# Mutations in an antibody Fv designed against a DUF2922 protein

The target was a bacterial DUF2922 domain-containing protein: MADSQTTVLRLVFGTDTPGKTYAMEFNSPKPDLTDALIRPVMQQFIDGQLVSGTNGMLTSIESAGIITRQVTEVIS

The starting Fv, numbered sequentially along each chain, was: VH: QITLKESGPTLVKPTQTLTLTCTFSGFSSHAILVTDSWIRQPPGKALEWLALIIGKKYTTNNPSLKSRLTVTKDTSKNQVVLTMTNMDPVDTATYYCARGEVLEGREYWGQGTLVTVSS VL: DIQMTQSPSSLSTSVGDRVTITCRASQGISKWLAWYQQKPGKAPKLLIYEASKLQSGVASRFSGSGSGTDFTFTISSLQPEDVATYFCQQRLSYPLTFGQGTKLEIK

Computed backbone of the complex, before any changes:
Amino acid sequence: MADSQTTVLRLVFGTDTPGKTYAMEFNSPKPDLTDALIRPVMQQFIDGQLVSGTNGMLTSIESAGIITRQVTEVIS
Amino acid sequence: QITLKESGPTLVKPTQTLTLTCTFSGFSSHAILVTDSWIRQPPGKALEWLALIIGKKYTTNNPSLKSRLTVTKDTSKNQVVLTMTNMDPVDTATYYCARGEVLEGREYWGQGTLVTVSS
Amino acid sequence: DIQMTQSPSSLSTSVGDRVTITCRASQGISKWLAWYQQKPGKAPKLLIYEASKLQSGVASRFSGSGSGTDFTFTISSLQPEDVATYFCQQRLSYPLTFGQGTKLEIK
């Protein structure tokens, strides 16, 4: 039996393509992430258009969340 | 804490493909937003950013090099690899790899490797 | 591409003097500017990011200011170990671009 837990940081941006967002995921986020730490970096991605072309230009910060996946093993 | 080291050939002939490997060693921090970059500096000239990879898969290349560049990352080997096709004598430079920890404001550079392109 | 122009290209001054180097971007880059120090035969070292934030472990005599297109790097009191070439870099948009450098020497 091995219960497991994984976490990722998921950043979501709005784009100038109708109905499309853009997401980035990063493994093993620190537990002490804050709006003050994350928001400026997301704004830099928007200001610099750091991801290209196929989804249009980044226009807005939509979300920044920690996604935790927990597996509770039911057999031993 | 993290040490970076560039490795690969130091002499290549024109038209050949250059492959450089950046190997990371030392105790890793728990940084989340990590960028790995390749930068070069021709002798006596300004630094030129070549490419980067954000996290494991978000890559961007300097457009002036017209897709001559490929950056890949193998986290199991702690390596980031630059491939640059169709080398020319003007590509003679010291090549550096660097890792940025964006949220922490830290940056680490390798010592650089001089690559000479000549017949 | 955003061009970065540094001034002066070289500077010779005395230990204890105040050193000022400027960097101008060809278009607005907000605060997304870094300053590097490079000693001969060595890799560049990041000193300042986001125009004015000191990198951890960097001496407090180094400082930066500015936003938009005009940026200033200052060494409040030059030390012998500060002999190096200094570069600015814009970090707003790709390709990331560097200034041509300012070579700092002691008289």

All structures were predicted, and all rankings were computed from their interfaces rather than measured.

## Leucine in place of light Trp32

Leucine at this CDR-L1 position ranked lower than the starting design, which remained the baseline. The tryptophan had rested against target Gln44, whereas the variant could not be placed confidently on the target. The smaller leucine may have been a poor substitute for a broad aromatic face.

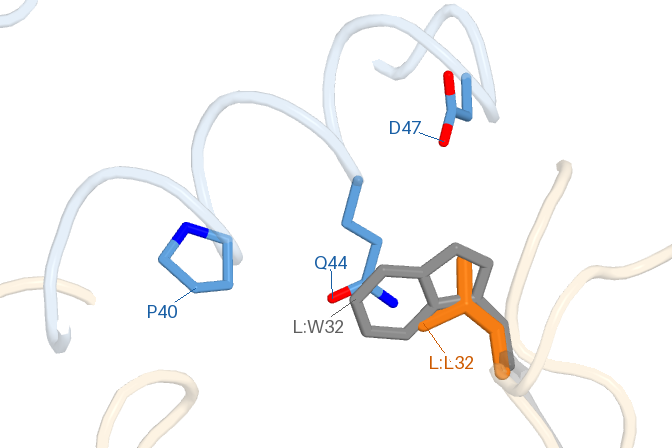
Leucine (orange) in place of light Trp32 (gray), overlaid on the baseline pose, with target Pro40, Gln44 and Asp47 in blue. In every panel, a dashed line is a polar contact in that particular model; the text goes by what most predictions agree on, which may be fewer bonds.

## Proline in place of heavy Ser28, glutamine in place of heavy Ile32, aspartate in place of heavy Tyr58

Together these mutations ranked lower, and the binding mode became uncertain. Heavy Ser28 had made no consistent contact, but heavy Ile32 had touched target Leu9, Pro29 and Leu33. Heavy Tyr58 had covered target Met24 and Phe26 while hydrogen-bonding to the Glu25 backbone. Polar replacements plausibly suited these nonpolar surfaces poorly, although their effects were not separated.

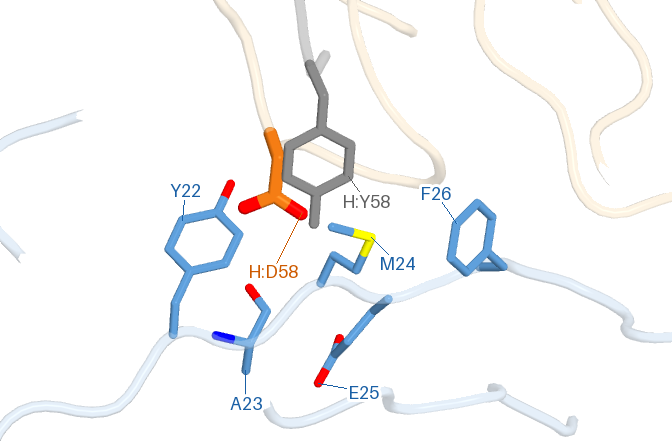
Aspartate in place of heavy Tyr58, with target Met24, Glu25 and Phe26.

## Glutamate in place of heavy Ile32, arginine in place of light Ser93

This pair ranked higher and became the baseline. In CDR-H1, glutamate exchanged the isoleucine's nonpolar contacts for packing against target Asn27 and a hydrogen bond to its backbone. In CDR-L3, serine had packed against target Gly48, whereas arginine only grazed Asp47, Gly48 and Leu50. The new hydrogen bond offered a possible explanation, but neither mutation was tested alone.

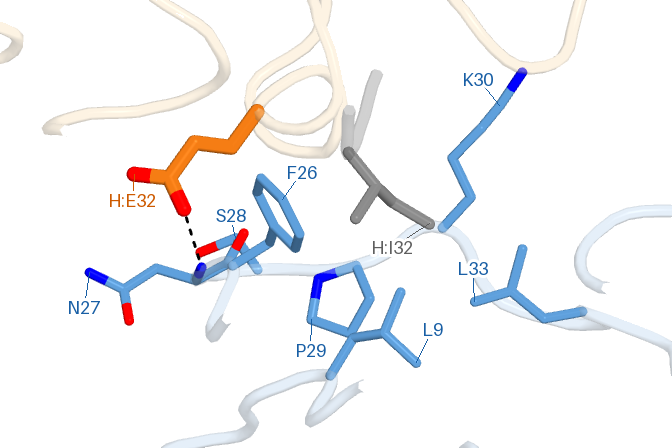
Glutamate in place of heavy Ile32, with target Leu9, Asn27, Pro29 and Leu33.

## Glutamate in place of heavy Gly55

Adding glutamate to CDR-H2 lowered the ranking. Glycine had scarcely reached target Phe26; glutamate packed against it and hydrogen-bonded to target Asn27, including its backbone. However, heavy Glu32 lost its hold on Asn27, and heavy Ile54 lost target Phe45. The two glutamates may have competed for one partner.

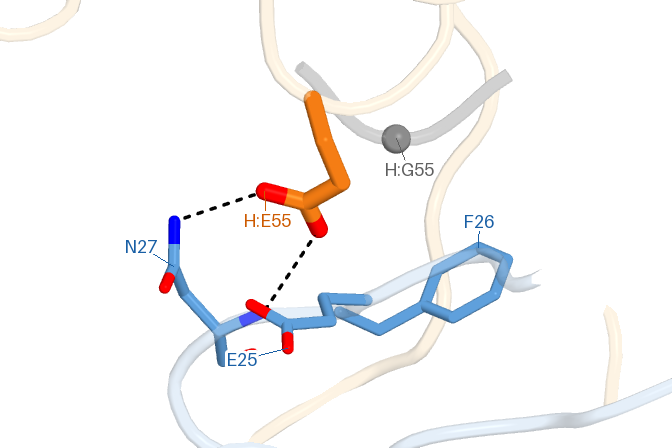
Glutamate in place of heavy Gly55, with target Glu25, Phe26 and Asn27.

## Valine in place of heavy Gly55, glutamine in place of light Arg91

The double variant ranked far lower and gave no reliable pose. Branched valine may have crowded the space beside target Phe26. Light Arg91 had bonded to target Gln44 through its own backbone, which glutamine also possesses, so that contact did not readily explain the decline.

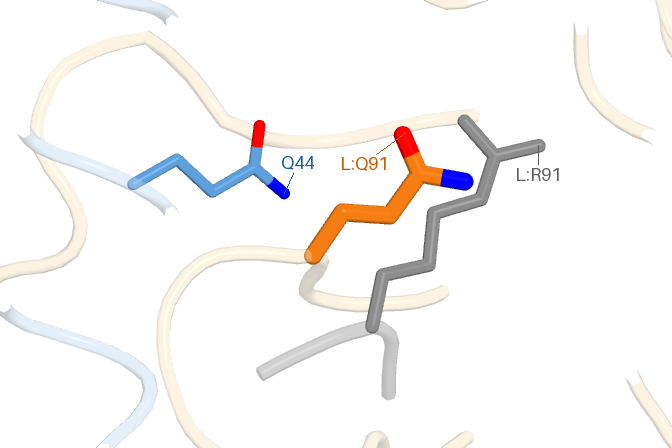
Glutamine in place of light Arg91, with target Gln44.

## Leucine in place of heavy Glu32, glutamine in place of heavy Glu104, leucine in place of light Trp32

This combination also ranked far lower, leaving the Fv's position unresolved. It removed the side chain bonding to the target Asn27 backbone, the charge behind heavy Glu104's salt bridge to target Lys30, and the ring against target Gln44. Any of these losses could have contributed.

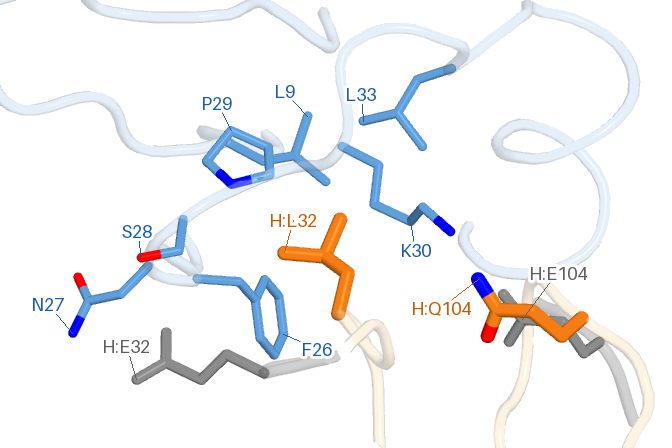
Leucine in place of heavy Glu32 and glutamine in place of heavy Glu104, with target Asn27 and Lys30.

## Aspartate in place of heavy Glu104, isoleucine in place of light Tyr94

These mutations ranked about level with the baseline and were not retained. The shorter aspartate lost the salt bridge and packing with target Lys30. Tyrosine had packed against target Leu50 and bonded to its backbone, while isoleucine merely brushed that loop. A new hydrogen bond from heavy Thr60 to the same backbone may have compensated.

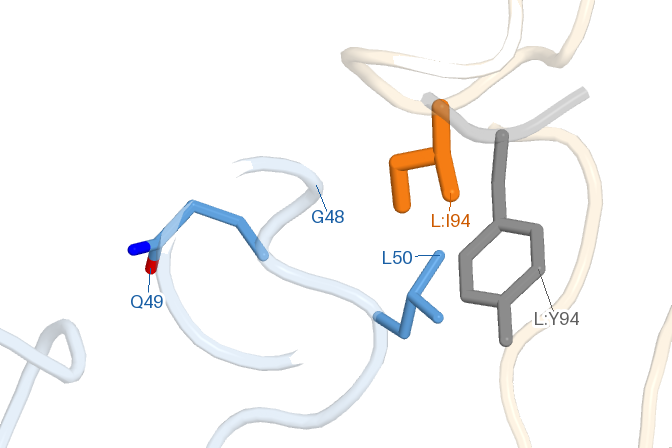
Isoleucine in place of light Tyr94, with target Gly48, Gln49 and Leu50.

## Lysine in place of heavy Tyr58

With lysine here, the design ranked lower. Tyrosine's contacts along the target strand from Met24 to Phe26 gave way to glancing ones with target Tyr22, Val51 and Ser52. Heavy Ile54 and Leu103 also lost target Phe45 and Leu37, respectively. A flexible, charged chain apparently could not reproduce the ring's fit.

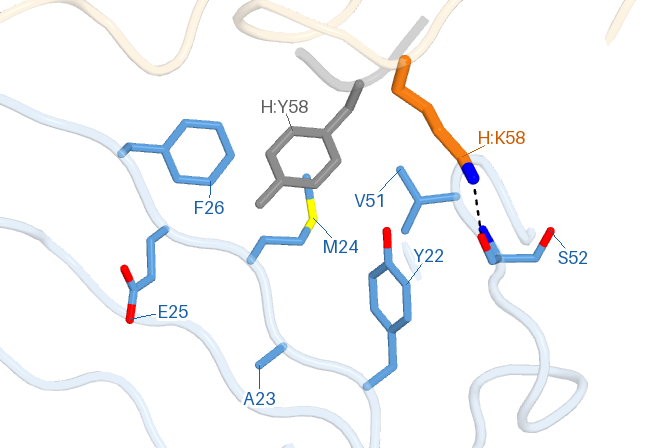
Lysine in place of heavy Tyr58, with target Tyr22, Met24, Phe26 and Val51.

## Tryptophan in place of heavy Tyr58, isoleucine in place of heavy Leu103

Although chemically conservative, this pair ranked lower. Tryptophan hydrogen-bonded to target Tyr22 and packed against Tyr22, Met24 and Leu50, but abandoned Phe26 and the Glu25 backbone. Isoleucine preserved the contact with target Leu37, while heavy Glu32 lost its bond to the target Asn27 backbone. The original backbone bonds may have mattered more than the new contacts.

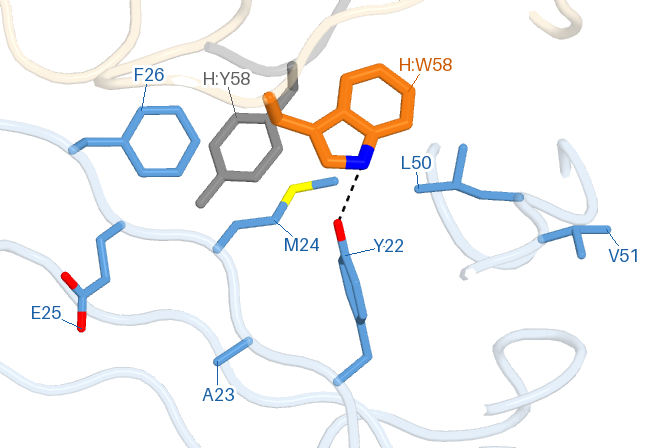
Tryptophan in place of heavy Tyr58, with target Tyr22, Met24, Phe26 and Leu50.

## Proline in place of heavy Leu33

Proline ranked far lower, with no dependable placement of the Fv. The leucine had lain against target Phe26. Proline has less reach and restricts the backbone, so it could have both removed this packing and distorted CDR-H1 beside heavy Glu32.

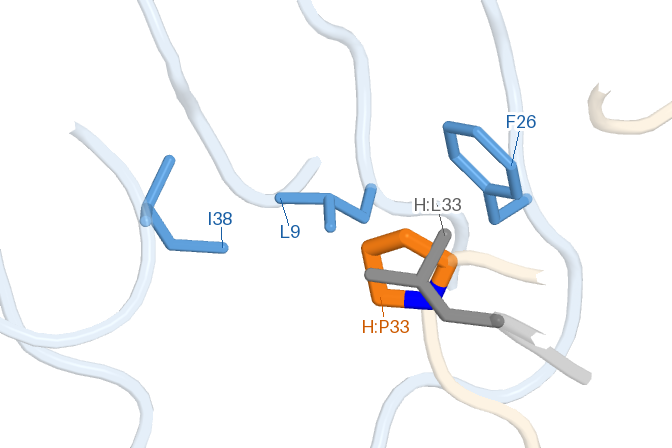
Proline in place of heavy Leu33, with target Leu9, Phe26 and Ile38.

## Tryptophan in place of heavy Tyr58

On its own, tryptophan ranked far lower and left the pose uncertain. Aromatic character therefore seemed insufficient: tyrosine's size and hydroxyl probably suited packing against target Met24 and Phe26 while reaching the Glu25 backbone. The contacts did not explain the milder decline when isoleucine accompanied it at heavy position 103.

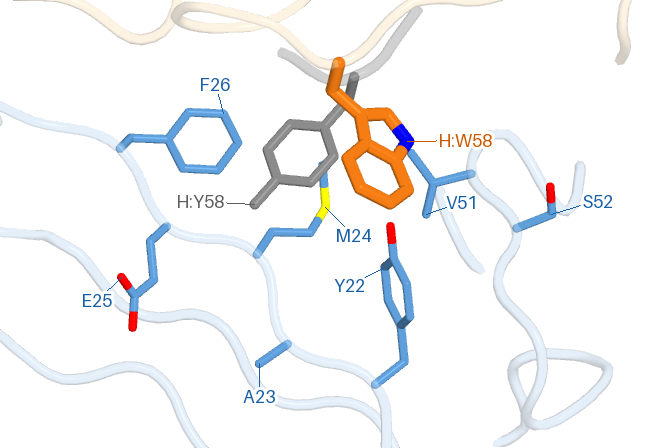
Tryptophan in place of heavy Tyr58, overlaid on the baseline pose, with target Met24, Glu25 and Phe26.

## Aspartate in place of light Leu92

The aspartate variant ranked higher and was adopted as the baseline. Leucine had packed against target Asp47 and Gly48, whereas aspartate brought a like charge near Asp47, an ordinarily repulsive arrangement. The benefit may have arisen elsewhere: heavy Glu32 gained a backbone-to-backbone hydrogen bond with target Asn27, and light Tyr94 gained packing against target Gly48.

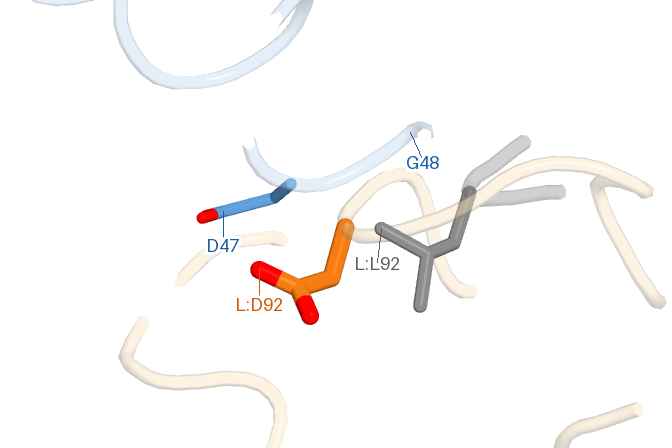
Aspartate in place of light Leu92, with target Asp47 and Gly48.

## Glutamine in place of heavy Glu32

Exchanging this acid for its amide sent the ranking far lower, and no trustworthy pose emerged. Glutamate had packed against target Phe26 and Asn27, bonding to both the backbone and side chain of Asn27. Because glutamine is similar in size, the result pointed to the carboxylate's charge or its ability to accept hydrogen bonds.

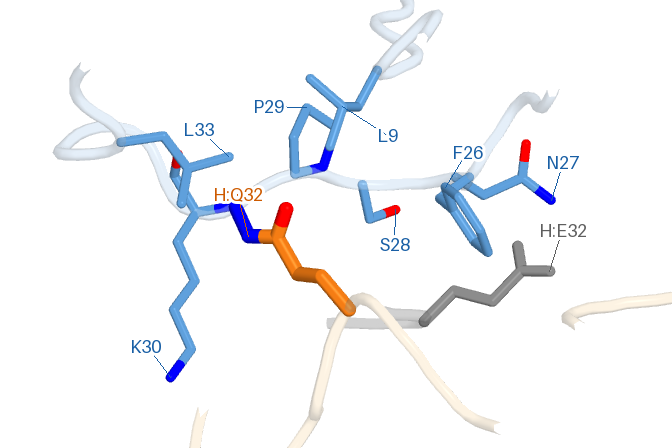
Glutamine in place of heavy Glu32, with target Phe26, Asn27 and Lys30.

## Valine in place of heavy Leu103, glutamate in place of light Asp92, aspartate in place of light Tyr94

The triple variant ranked far lower and could not be positioned reliably. Heavy Leu103 had nestled among target Lys30, Leu33, Leu37 and Ile38, which the shorter valine might not span. The light mutations kept a negative charge near target Asp47 and added another where tyrosine had met target Gly48. Lost packing and repulsion were both plausible causes.

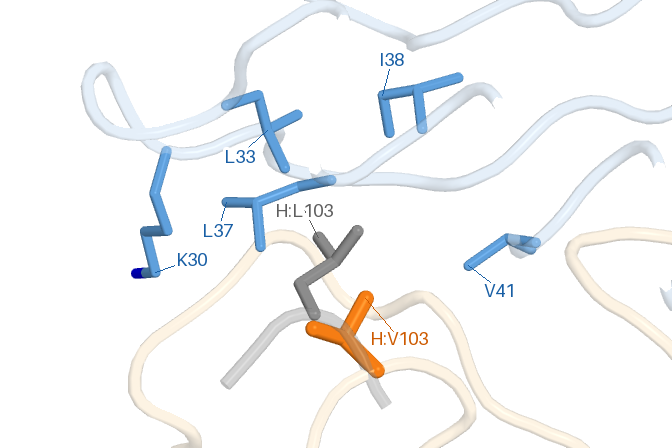
Valine in place of heavy Leu103, with target Lys30, Leu33, Leu37 and Ile38.

## Tryptophan in place of light Arg93

Tryptophan in CDR-L3 ranked far lower, without a well-defined complex. In this baseline, arginine had packed against target Gly48. A bulky, rigid ring may have been harder to accommodate beside that loop than either flexible arginine or the original small serine.

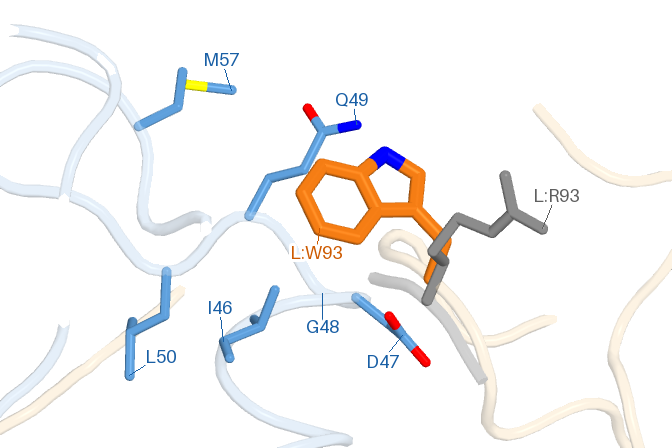
Tryptophan in place of light Arg93, overlaid on the baseline pose, with target Asp47, Gly48 and Leu50.

## Glutamine in place of heavy Glu32, leucine in place of light Asp92

These mutations together ranked far lower. Glutamine left target Phe26 and Asn27 to pack against Pro29 and Lys30 and bond to the Lys30 backbone. Leucine regained target Asp47 and Gly48, but heavy Leu103 lost target Ile38 and light Tyr94 lost Gly48. The result matched that of glutamine alone, again suggesting that the Asn27 contacts mattered.

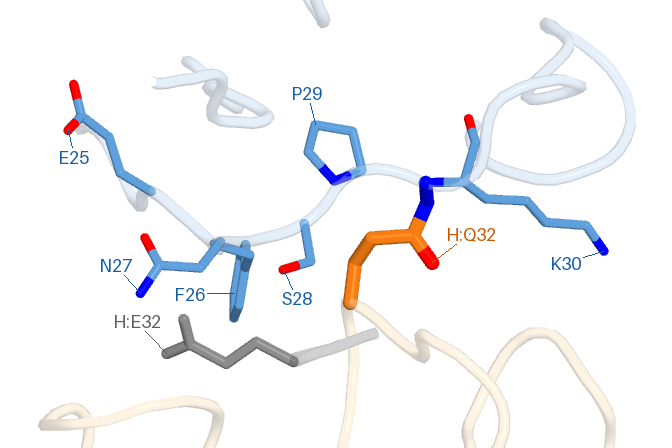
Glutamine in place of heavy Glu32, with target Asn27, Pro29 and Lys30.

## Tyrosine in place of heavy His30, tyrosine in place of light Trp32, leucine in place of light Asp92

Ranking higher, this variant became the baseline. Light Trp32 had been resting on target Pro40; tyrosine instead packed against target Gln44 and Asp47 and hydrogen-bonded to Asp47. Leucine replaced the like charge near Asp47 with packing there and at target Gly48. Heavy Tyr30, like the histidine, only skimmed target Ser28.

Elsewhere, light Tyr94 traded target Gly48 for a bond to the Leu50 backbone, and heavy Leu103 lost target Leu37. Offering Asp47 a hydrogen-bond donor while removing a neighboring acid plausibly helped, although no mutation could be credited individually.

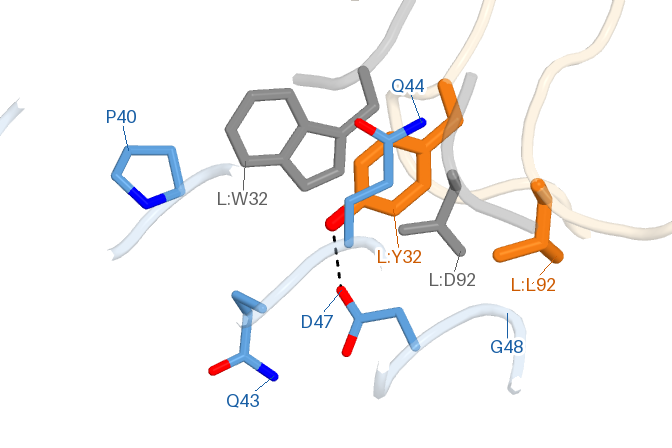
Tyrosine in place of light Trp32 and leucine in place of light Asp92, with target Pro40, Gln44, Asp47 and Gly48.

## Valine in place of heavy Ile54

Shortened to valine at this position, the design ranked lower, and isoleucine was kept. Isoleucine had bridged target Phe26 and Phe45, whereas valine reached only Phe26. Renewed contact between heavy Leu103 and target Leu37 apparently did not offset that loss.

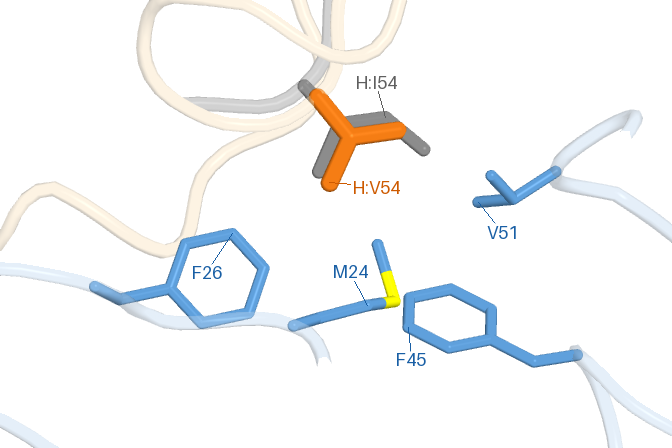
Valine in place of heavy Ile54, with target Phe26 and Phe45.

## The best design and what the predictions favored

The highest-ranked design was: VH: QITLKESGPTLVKPTQTLTLTCTFSGFSSYAELVTDSWIRQPPGKALEWLALIIGKKYTTNNPSLKSRLTVTKDTSKNQVVLTMTNMDPVDTATYYCARGEVLEGREYWGQGTLVTVSS VL: DIQMTQSPSSLSTSVGDRVTITCRASQGISKYLAWYQQKPGKAPKLLIYEASKLQSGVASRFSGSGSGTDFTFTISSLQPEDVATYFCQQRLRYPLTFGQGTKLEIK

It ranked far higher than the start and had a confidently predicted interface. It carried tyrosine in place of heavy His30, glutamate in place of heavy Ile32, tyrosine in place of light Trp32 and arginine in place of light Ser93.

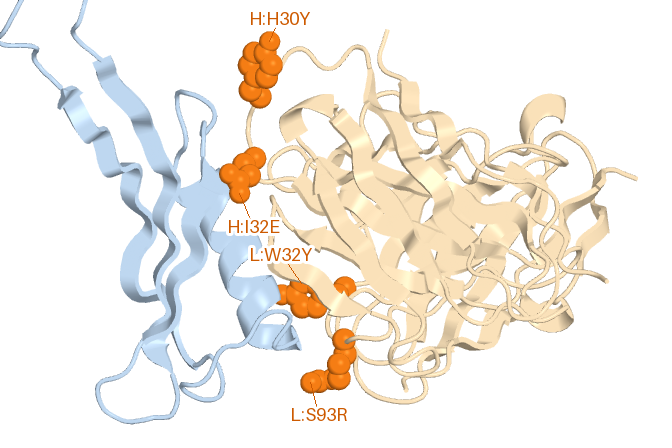
The final complex, with the target pale blue, the binder pale orange and side chains differing from the start as orange spheres.

Along the target strand from Met24 to Asn27, the predictions favored close packing combined with backbone hydrogen bonds. Heavy Glu32 engaged Asn27, heavy Tyr58 covered Met24 and Phe26 while bonding to Glu25, and the aliphatic heavy Leu33 and Ile54 met Phe26, with Ile54 extending to target Phe45. Nonpolar heavy Val102 and Leu103 lay against the target helix at Val41 and Ile38.

On the light chain, the favored arrangement placed Tyr32 against target Gln44 and Asp47, the Arg91 backbone at Gln44, and Leu92 against Asp47 and Gly48, although aspartate at light position 92 had ranked higher in an earlier background. Heavy Glu104 paired with target Lys30 and light Tyr94 with target Leu50, but they could be jointly replaced by aspartate and isoleucine with little change.

The predictions disfavored glutamine at heavy position 32, proline at 33, a shorter side chain at 54, glutamate at 55, and lysine or tryptophan at 58, as well as leucine at light position 32 and tryptophan at 93. New contacts generally did not pay when they displaced the hydrogen bonds to the target strand.